# Mutating a helical minibinder against a winged helix-turn-helix protein

Target, a winged helix-turn-helix domain-containing protein from Paenibacillaceae: MQAQLRRHRPQSSYPAKVLRLNKLVLDIDNYVLRNDGKSFPVTPVECKLLALFMQNPDRVLTKREIYKQVWNHENFDGNNLSVFISKLRNILEPTEGSPHYLHSIRGIGYKFSGDGQ

Starting binder, 69 residues: SNAAEEYEELIEDLEFAADEAGDPEARRMLRSMLRRLLAVEHDPRRRRRLVRRFRRRLRRYLRRRAAAQ

Predicted complex (target, then binder):
Amino acid sequence: MQAQLRRHRPQSSYPAKVLRLNKLVLDIDNYVLRNDGKSFPVTPVECKLLALFMQNPDRVLTKREIYKQVWNHENFDGNNLSVFISKLRNILEPTEGSPHYLHSIRGIGYKFSGDGQ
Amino acid sequence: SNAAEEYEELIEDLEFAADEAGDPEARRMLRSMLRRLLAVEHDPRRRRRLVRRFRRRLRRYLRRRAAAQ
């Protein structure tokens, strides 16, 4: 029942494989997130997850939807989405004054704030 | 298993509590607990010890927050 959360604009923004949102610049080809000028290397899975969130700002993405988009037909029963979310928070919100990009929606999934609020 | 479920539930509870924390120091503390808990994901003995410890700390934090309004 996720009809309202269909991907409306996820692919219109990156013929060059660089995604920009607020103070974030994701370089998909080189697996680097630049956050307010500081660079953080990311793994391929982290990169896919960041791209998914940055292409769907202000939308609640369910855990099932995230698993499907990032892991496709490779369901790993031992994969804990929370592990990757925690790693992303370390590079998205490295300091106390950092924008609050990732929000957990208990029992449902996560939302990425486009303006860091 | 029940231990695995308790671990996953605590992860979610910590994520939610950190998101709801208005105080930056409280948020940092909760995320530090979360980070430490995730670091032992593949160590069942350490994981069980931390789940018990951090569940207790989280309950205490939530009681204090509720009392302070």
């Amino acid at each position: 029942m996720q009809a309202q959360l269909r991907r409306h604009r996820p692919q219109s923004s990156y013929p060059a494989k660089v995604l920009r949102l607020n103070k974030l610049v994701l370089d998909i080809d080189n697996y680097v997130l630049r956050n307010d000028g500081k660079s953080f290397p990311v793994t391929p899975v982290e990169c896919k997850l960041l791209a998914l969130f940055m292409q769907n700002p202000d939308r609640v993405l369910t855990k099932r939807e995230i698993y499907k988009q990032v892991w496709n037909h490779e369901n790993f029963d031992g994969n804990n989405l929370s592990v990757f979310i925690s790693k992303l928070r370390n590079i998205l919100e490295p300091t106390e004054g950092s924008p609050h990009y990732l929000h957990s929606i208990r029992g449902i999934g996560y939302k990425f704030s486009g303006d860091g609020q | 298993s029940n231990a695995a479920e308790e671990y996953e539930e605590l992860i979610e509870d910590l994520e939610f509590a950190a998101d709801e924390a208005g105080d930056p120091e409280a948020r940092r503390m909760l995320r530090s607990m979360l980070r430490r808990l995730l670091a032992v994901e593949h160590d069942p003995r350490r994981r069980r010890r931390l789940v018990r410890r951090f569940r207790r700390r989280l309950r205490r934090y939530l009681r204090r927050r509720a009392a302070a309004q």

The site spans helix, strand and loop. Initially, the binder's first helix pairs Glu12, Asp13 and Asp19 with target Lys63, Arg106 and Arg89, respectively. Its second helix offers arginines to target Glu93 and Glu96 and rests Leu38 against target Ser82 and Val83.

All structures and outcomes here come from computation, not experiment. Each round mutates the best binder so far, called the parent sequence, and is compared with it.

## The target's strand edge and neighboring helix

Round 1 tries Asp19Leu, which is predicted to bind worse. The aspartate forms a salt bridge with target Arg89 and hydrogen bonds with the side chain and backbone of Ser104. Leucine can do neither, which may explain why the variant has no reliable pose.

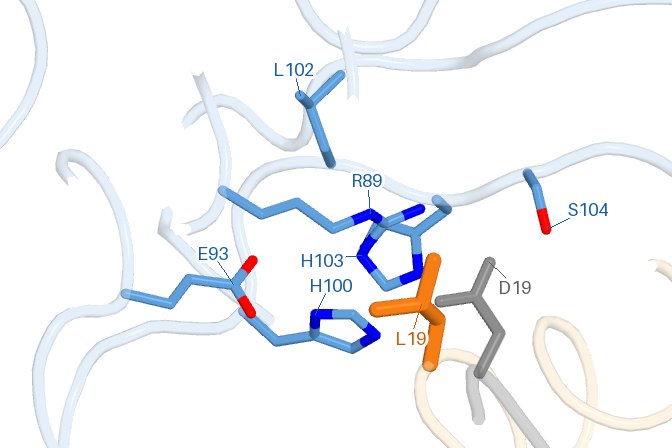
Asp19Leu overlaid on the parent pose near target Arg89 and Ser104, with the old side chain gray, the new one orange and target residues blue. Throughout, dashed lines are the polar contacts of just the one model drawn; the description keeps to bonds found in a majority of the models.

Round 2, Arg35Tyr, also gives worse predicted binding. The arginine only grazes target Ser86 and Asn90, yet with tyrosine the binder's placement becomes uncertain. These faint contacts do not explain the loss.

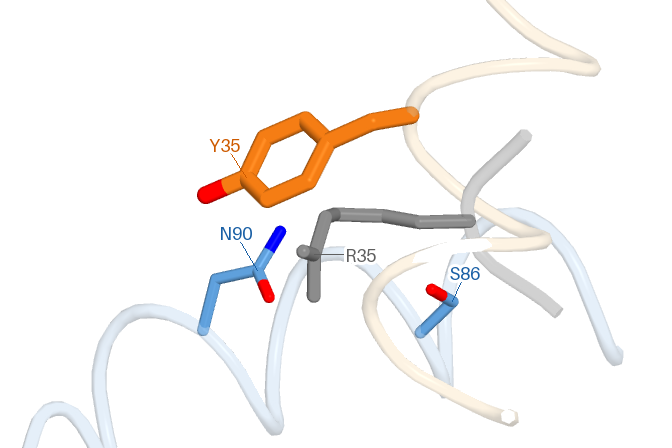
Arg35Tyr overlaid on the parent pose beside target Ser86 and Asn90.

In round 3, Glu8Ala is predicted to bind far better and becomes the parent sequence. The glutamate has no lasting contact, whereas alanine sits against target Asn79 and hydrogen bonds through its backbone to Ser82. The binder shifts: its Tyr7 and Ile11 reach target Val83, and its Glu5 meets target Asn79. Binder Glu15 gives up target Tyr110, and binder Arg31 loses its salt bridge to target Glu93. A small side chain plausibly lets the helix settle closer and cover the hydrophobic valine.

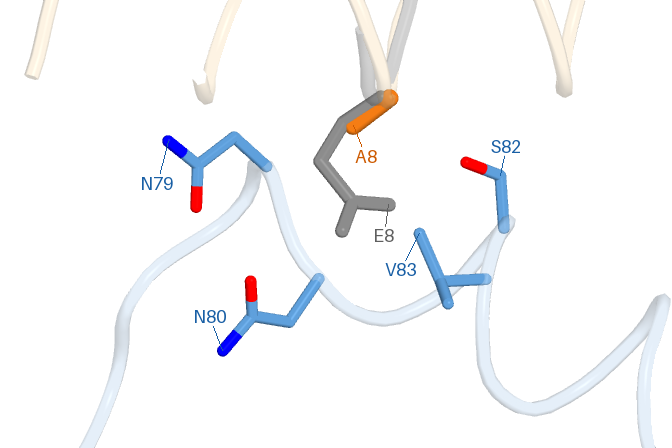
Glu8Ala near target Asn79, Ser82 and Val83, with the old binder overlaid on the new pose.

## Around target Arg89 and Arg106

Round 4 combines Glu5Ile, Glu15Arg, Arg31Lys and Leu38Phe, and predicted binding is far worse. No dependable pose emerges. Binder Glu15 pairs with target Arg89 in the parent sequence, so arginine there could turn attraction into repulsion, although the other mutations may contribute.

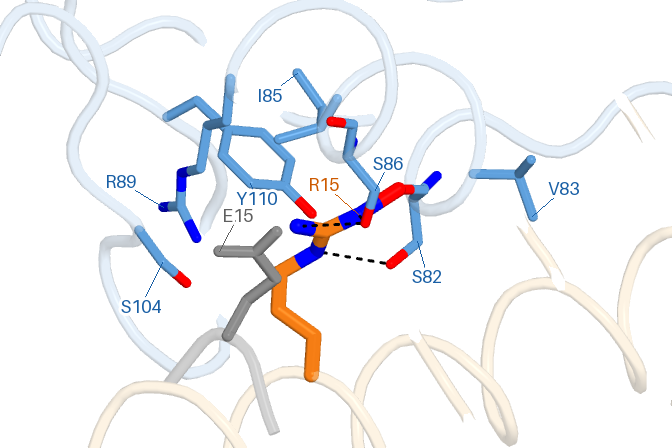
Glu15Arg among target Ser82, Ser86 and Arg89.

Round 5 tests Phe16Asp alone, and the variant is predicted to bind worse. Phenylalanine lies against target Ser104 and Arg106. Aspartate still touches Arg106, adds a salt bridge to it and hydrogen bonds to Ser104. These apparently favorable contacts leave the decline unexplained.

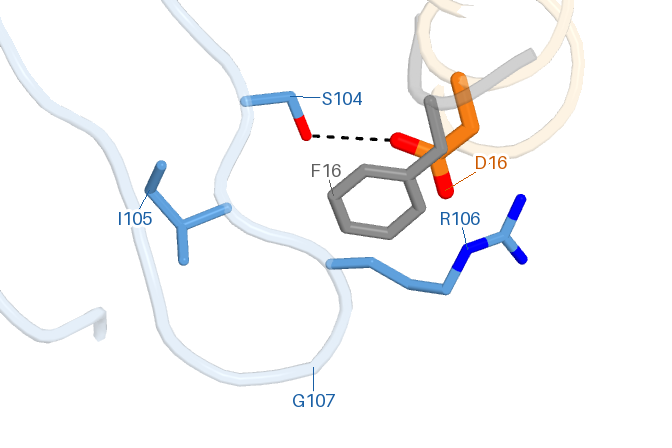
Phe16Asp beside target Ser104 and Arg106.

Round 6 brings Phe16Leu, Ala18Phe, Arg28Tyr and Asp43Tyr. The set is predicted to bind better, and all four enter the parent sequence. Leu16 preserves the packing on target Ser104 and Arg106, while Phe18 newly leans on target Arg89, whose flat charged group can suit an aromatic ring. Tyr28 abandons the salt bridge to target Glu96, and position 43 remains without a steady partner. Elsewhere, binder Arg31 gains a hydrogen bond to target Asn90, and binder Glu5 leaves target Asn79. No single mutation can be credited.

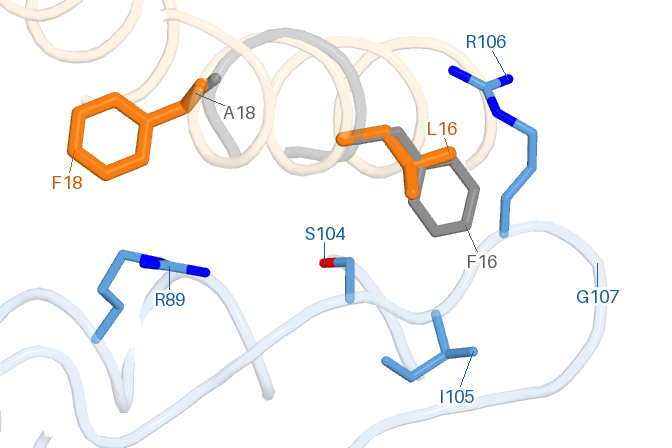
Phe16Leu and Ala18Phe with target Arg89, Ser104 and Arg106.

With Glu12Gln, Glu15Met, Asp19Leu and Glu20Asp, round 7 is predicted to bind far worse. The binder cannot be placed with confidence. The first three mutations remove acids that pair with target Lys63 and Arg89, and the fourth shortens the one reaching Arg106. Lost charge complementarity is a likely cause.

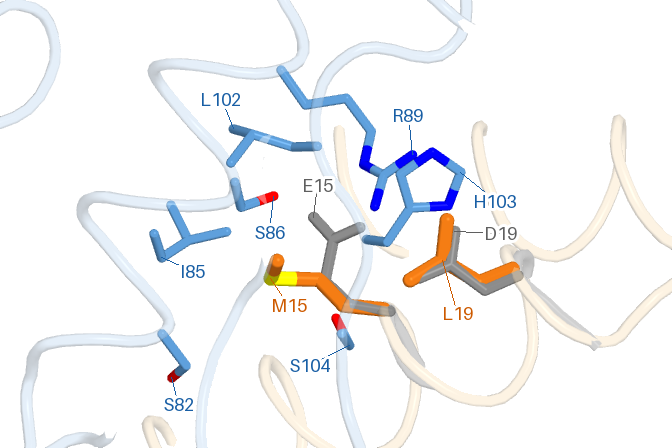
Glu15Met and Asp19Leu overlaid on the parent pose near target Ser86, Arg89 and Ser104.

Round 8 introduces Ala3Pro, Glu15Asp, Leu16Tyr and Asp23Glu, and the prediction is worse binding. The shorter Asp15 keeps the salt bridge to target Arg89 but loses glutamate's packing and its hydrogen bond to Ser86. Tyr16 adds contact with target Ile105 and a hydrogen bond to the Gly107 backbone, and binder Asp19 gains one to target His100. Positions 3 and 23 make no steady contact. The losses at position 15 may outweigh the gains, or proline may disturb the helix.

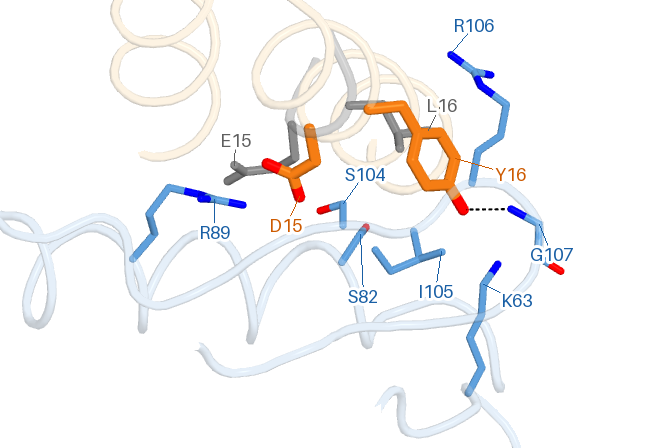
Leu16Tyr and Glu15Asp with target Arg89, Ile105 and Gly107.

Round 9 makes Glu12Asp, Glu15Asp, Arg31Glu and Glu41Phe, which together are predicted to bind far worse. There is no trustworthy pose to inspect. The acids facing target Lys63 and Arg89 are shortened, the arginine bonded to target Asn90 is replaced, and the charge paired with target Lys87 disappears. Any of these could matter.

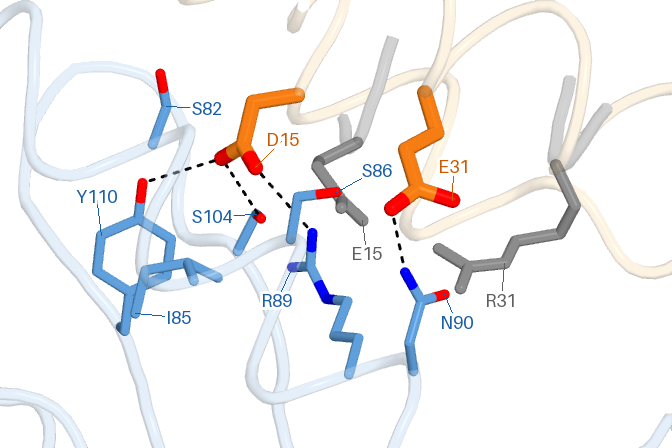
Glu15Asp and Arg31Glu near target Ser86, Arg89 and Asn90.

## Between target Ile85 and Ser104

Round 10 combines Ala4Met, Glu15Leu, Leu16Asp and Tyr28Arg. It is predicted to bind better and becomes the parent sequence. Leu15 trades glutamate's salt bridge and hydrogen bond for packing across target Ser82, Ile85, Ser86 and Arg89. Asp16 hydrogen bonds to target Ser104 and pairs with Arg106, Arg28 recovers target Glu96, and Met4 just brushes target Asn80.

Nearby, binder Asp19 swaps its bond to the target Ser104 side chain for one to His100. Binder Phe18 and Arg31 move off target Arg89, while binder Arg65 approaches the like-charged target Arg106. Since aspartate at 16 fares worse than phenylalanine in round 5, it may depend on its new neighbors or simply be carried by them.

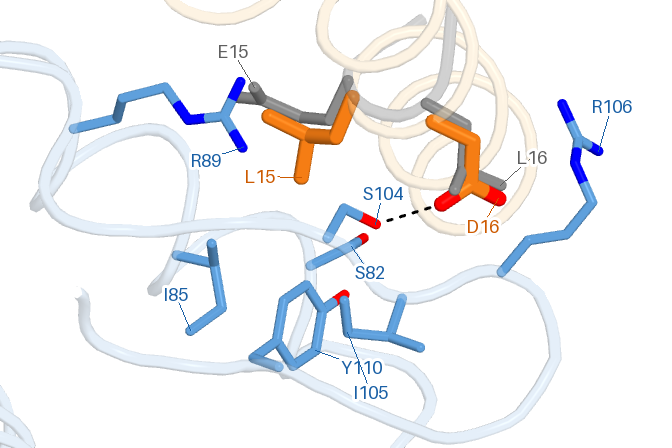
Glu15Leu and Leu16Asp with target Ile85, Arg89, Ser104 and Arg106.

For round 11, Met4Ala, Ala8Glu, Leu15Asp and Asp16Phe yield far worse predicted binding. Asp15 pairs with target Arg89 but lacks leucine's broad packing. Phe16 lies along target Ser104, Ile105 and Arg106, and the salt bridges from binder positions 16 and 20 to that arginine vanish. Glu8 keeps the backbone bond to target Ser82 and touches Asn80, but reverses the favorable mutation of round 3. The cost may well be shared.

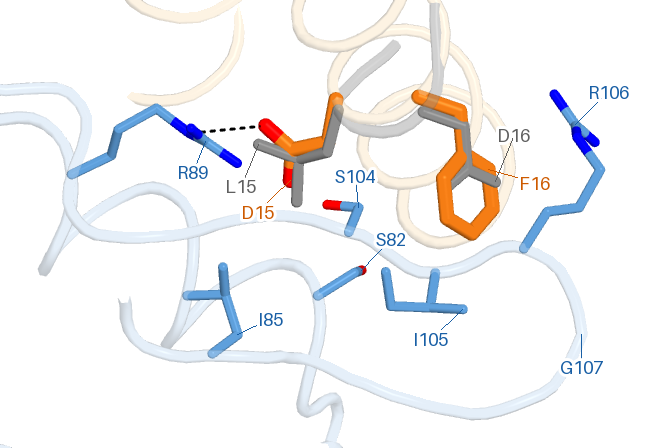
Leu15Asp and Asp16Phe near target Ile85, Arg89 and Arg106.

Round 12 changes only Asp19Asn and is predicted to bind far worse. Aspartate links target Arg89, His100 and the Ser104 backbone, and with asparagine the pose is unresolved. The two side chains are similar in size, which suggests that the charged carboxylate itself matters.

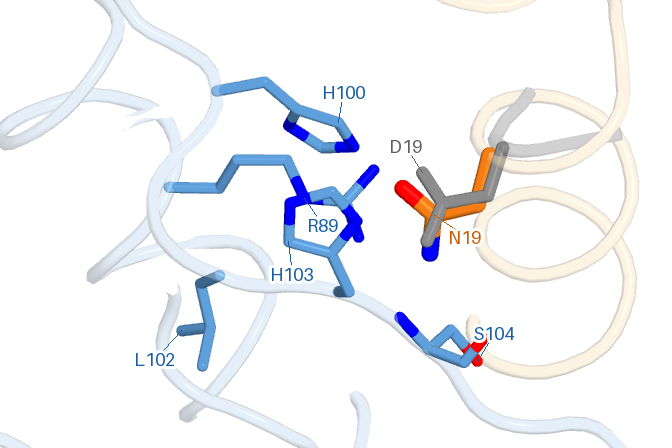
Asp19Asn overlaid on the parent pose near target Arg89, His100 and Ser104.

Ala8Glu, Glu12Phe, Leu15Glu and Arg31Gln make up round 13, again predicted to bind far worse. No convincing complex forms in the model. Bulk returns at position 8, and the binder replaces its partners for target Lys63, Ile85 and the Glu93 backbone, so the causes cannot be separated.

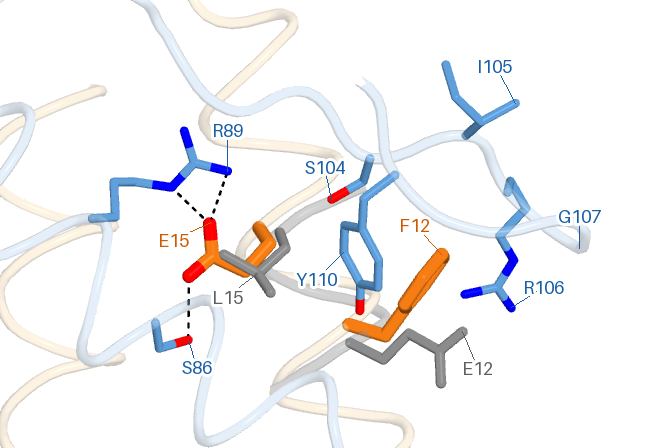
Leu15Glu and Glu12Phe with target Ser86, Arg89 and Arg106.

Round 14 makes the single mutation Leu15Ile, and predicted binding is far worse. Leucine fits against target Ser82, Ile85, Ser86 and Arg89, but its isomer gives no assured pose. Hydrophobicity alone appears insufficient: isoleucine branches next to the backbone, which may crowd this spot or suit the helix less well.

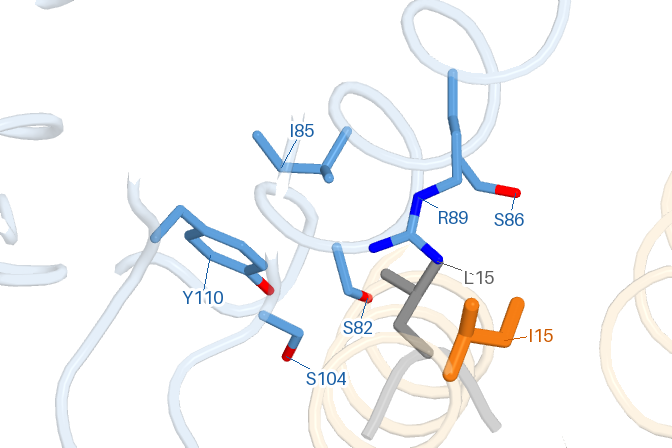
Leu15Ile overlaid on the parent pose among target Ser82, Ile85, Ser86 and Arg89.

In round 15, Ala8Ile, Ile11Tyr, Leu15Arg and Asp16Met are predicted to make binding far worse. The binder's position is left in doubt. Larger residues at 8 and 11 could crowd target Ser82 and Val83, Arg15 could repel target Arg89, and Met16 cannot form a salt bridge with target Arg106.

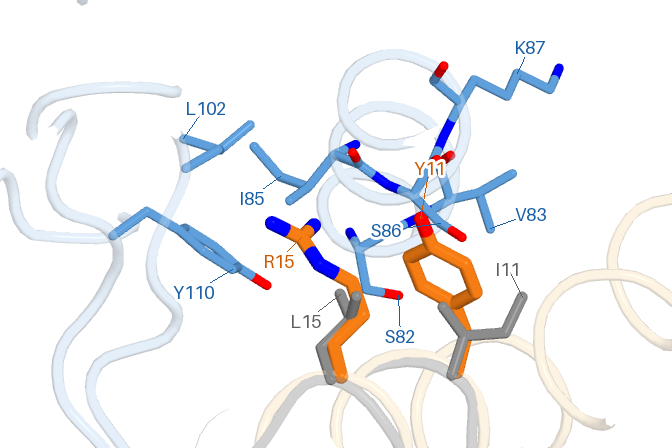
Leu15Arg and Ile11Tyr overlaid on the parent pose near target Ser82, Val83 and Ile85.

Round 16 carries Glu6Arg, Leu15Gln, Asp16Tyr and Asp23Glu. It is predicted to bind about as well as the parent sequence, which is retained. Gln15 stays against target Arg89 and hydrogen bonds to Ser104 and the Ser82 backbone. Tyr16 gives up the salt bridge but rests on target Ser104 and Arg106 and bonds to the Gly107 backbone. Positions 6 and 23 have no steady partners, and binder Arg65 leaves target Arg106. New hydrogen bonds and reduced repulsion may offset the lost contacts.

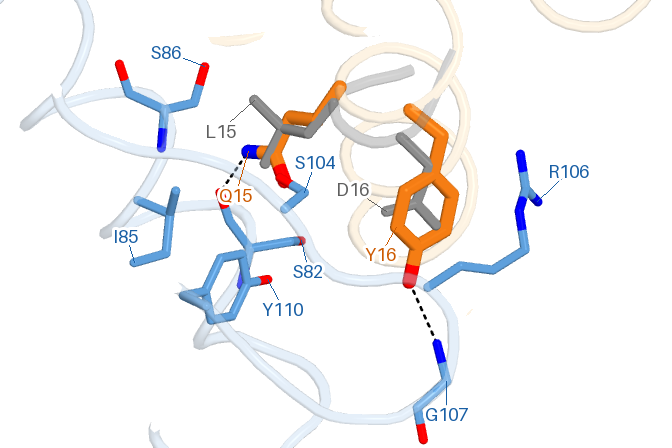
Leu15Gln and Asp16Tyr with target Ser82, Ser104, Arg106 and Gly107.

## The target loop from Glu93 to His100

Round 17 applies Glu5Trp, Asp19Pro, Arg28His and Arg31Glu, giving far worse predicted binding. No clear pose is found. Proline removes the carboxylate facing target Arg89 and may kink the first helix. His28 probably weakens the pairing with target Glu96, while Glu31 puts an acid near target Glu93.

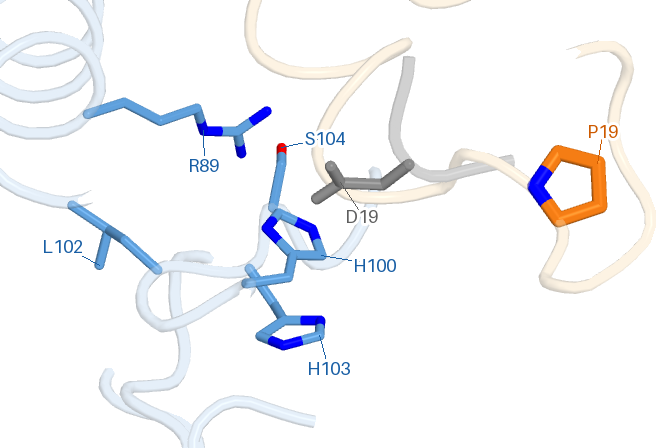
Asp19Pro overlaid on the parent pose near target Arg89, His100 and Ser104.

Round 18, with Leu15Asp, Asp19Lys, Glu20Gln and Arg35Asn, is predicted to bind far worse. Its placement is also unreliable. Lys19 reverses the charge facing target Arg89, and Gln20 neutralizes a partner of target Arg106. Losing leucine's packing, along with the arginine that bonds to target Asn90 and the Pro94 backbone, may add to the cost.

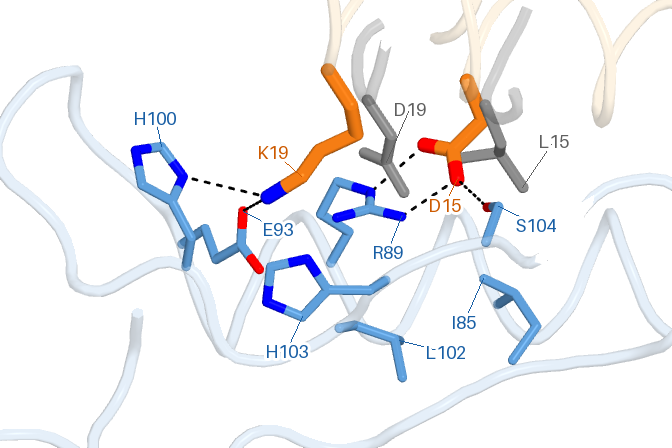
Asp19Lys and Leu15Asp with target Ile85, Arg89 and His100.

## The whole interface

The best design comes from round 10 and is predicted to bind far better than the start, with a confidently modelled interface. It carries Ala4Met, Glu8Ala, Glu15Leu, Phe16Asp, Ala18Phe and Asp43Tyr.

Final binder: SNAMEEYAELIEDLLDAFDEAGDPEARRMLRSMLRRLLAVEHYPRRRRRLVRRFRRRLRRYLRRRAAAQ

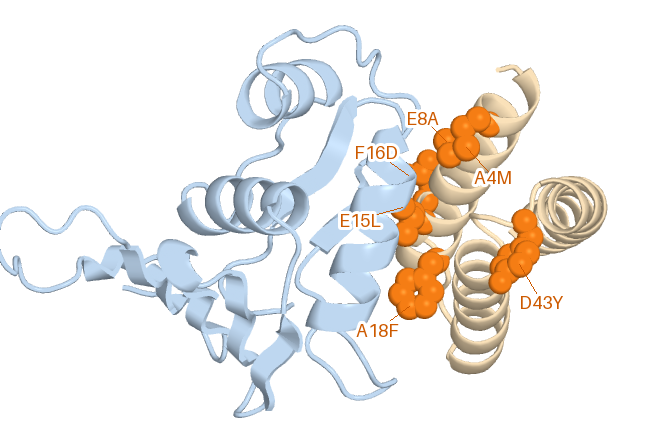
The final complex, with the target pale blue, the binder pale orange and side chains that differ from the start as orange spheres.

The predictions favor a first helix with a small residue, alanine, at position 8, and with Tyr7 and Ile11 covering target Val83. They favor aspartate at 19, facing target Arg89, His100 and Ser104. Leucine suits position 15, against target Ile85, though glutamine is tolerated in one combination. Position 16 is more permissive, taking packing or acidic side chains depending on context.

Around this core, binder Glu12, Glu20 and Glu41 meet target Lys63, Arg106 and Lys87. Binder arginines 28, 31 and 35 hold the loop around target Glu93 and Glu96, and binder Leu38 rests on target Ser86 and Lys87. Of these outer positions, only 35 is tested alone.

The predictions argue against replacing Asp19, even with asparagine, and against glutamate at 8, isoleucine at 15 or tyrosine at 35. Less directly, the combined mutations disfavor aspartate or arginine at 15 and stripping away the acids that face the target's basic residues.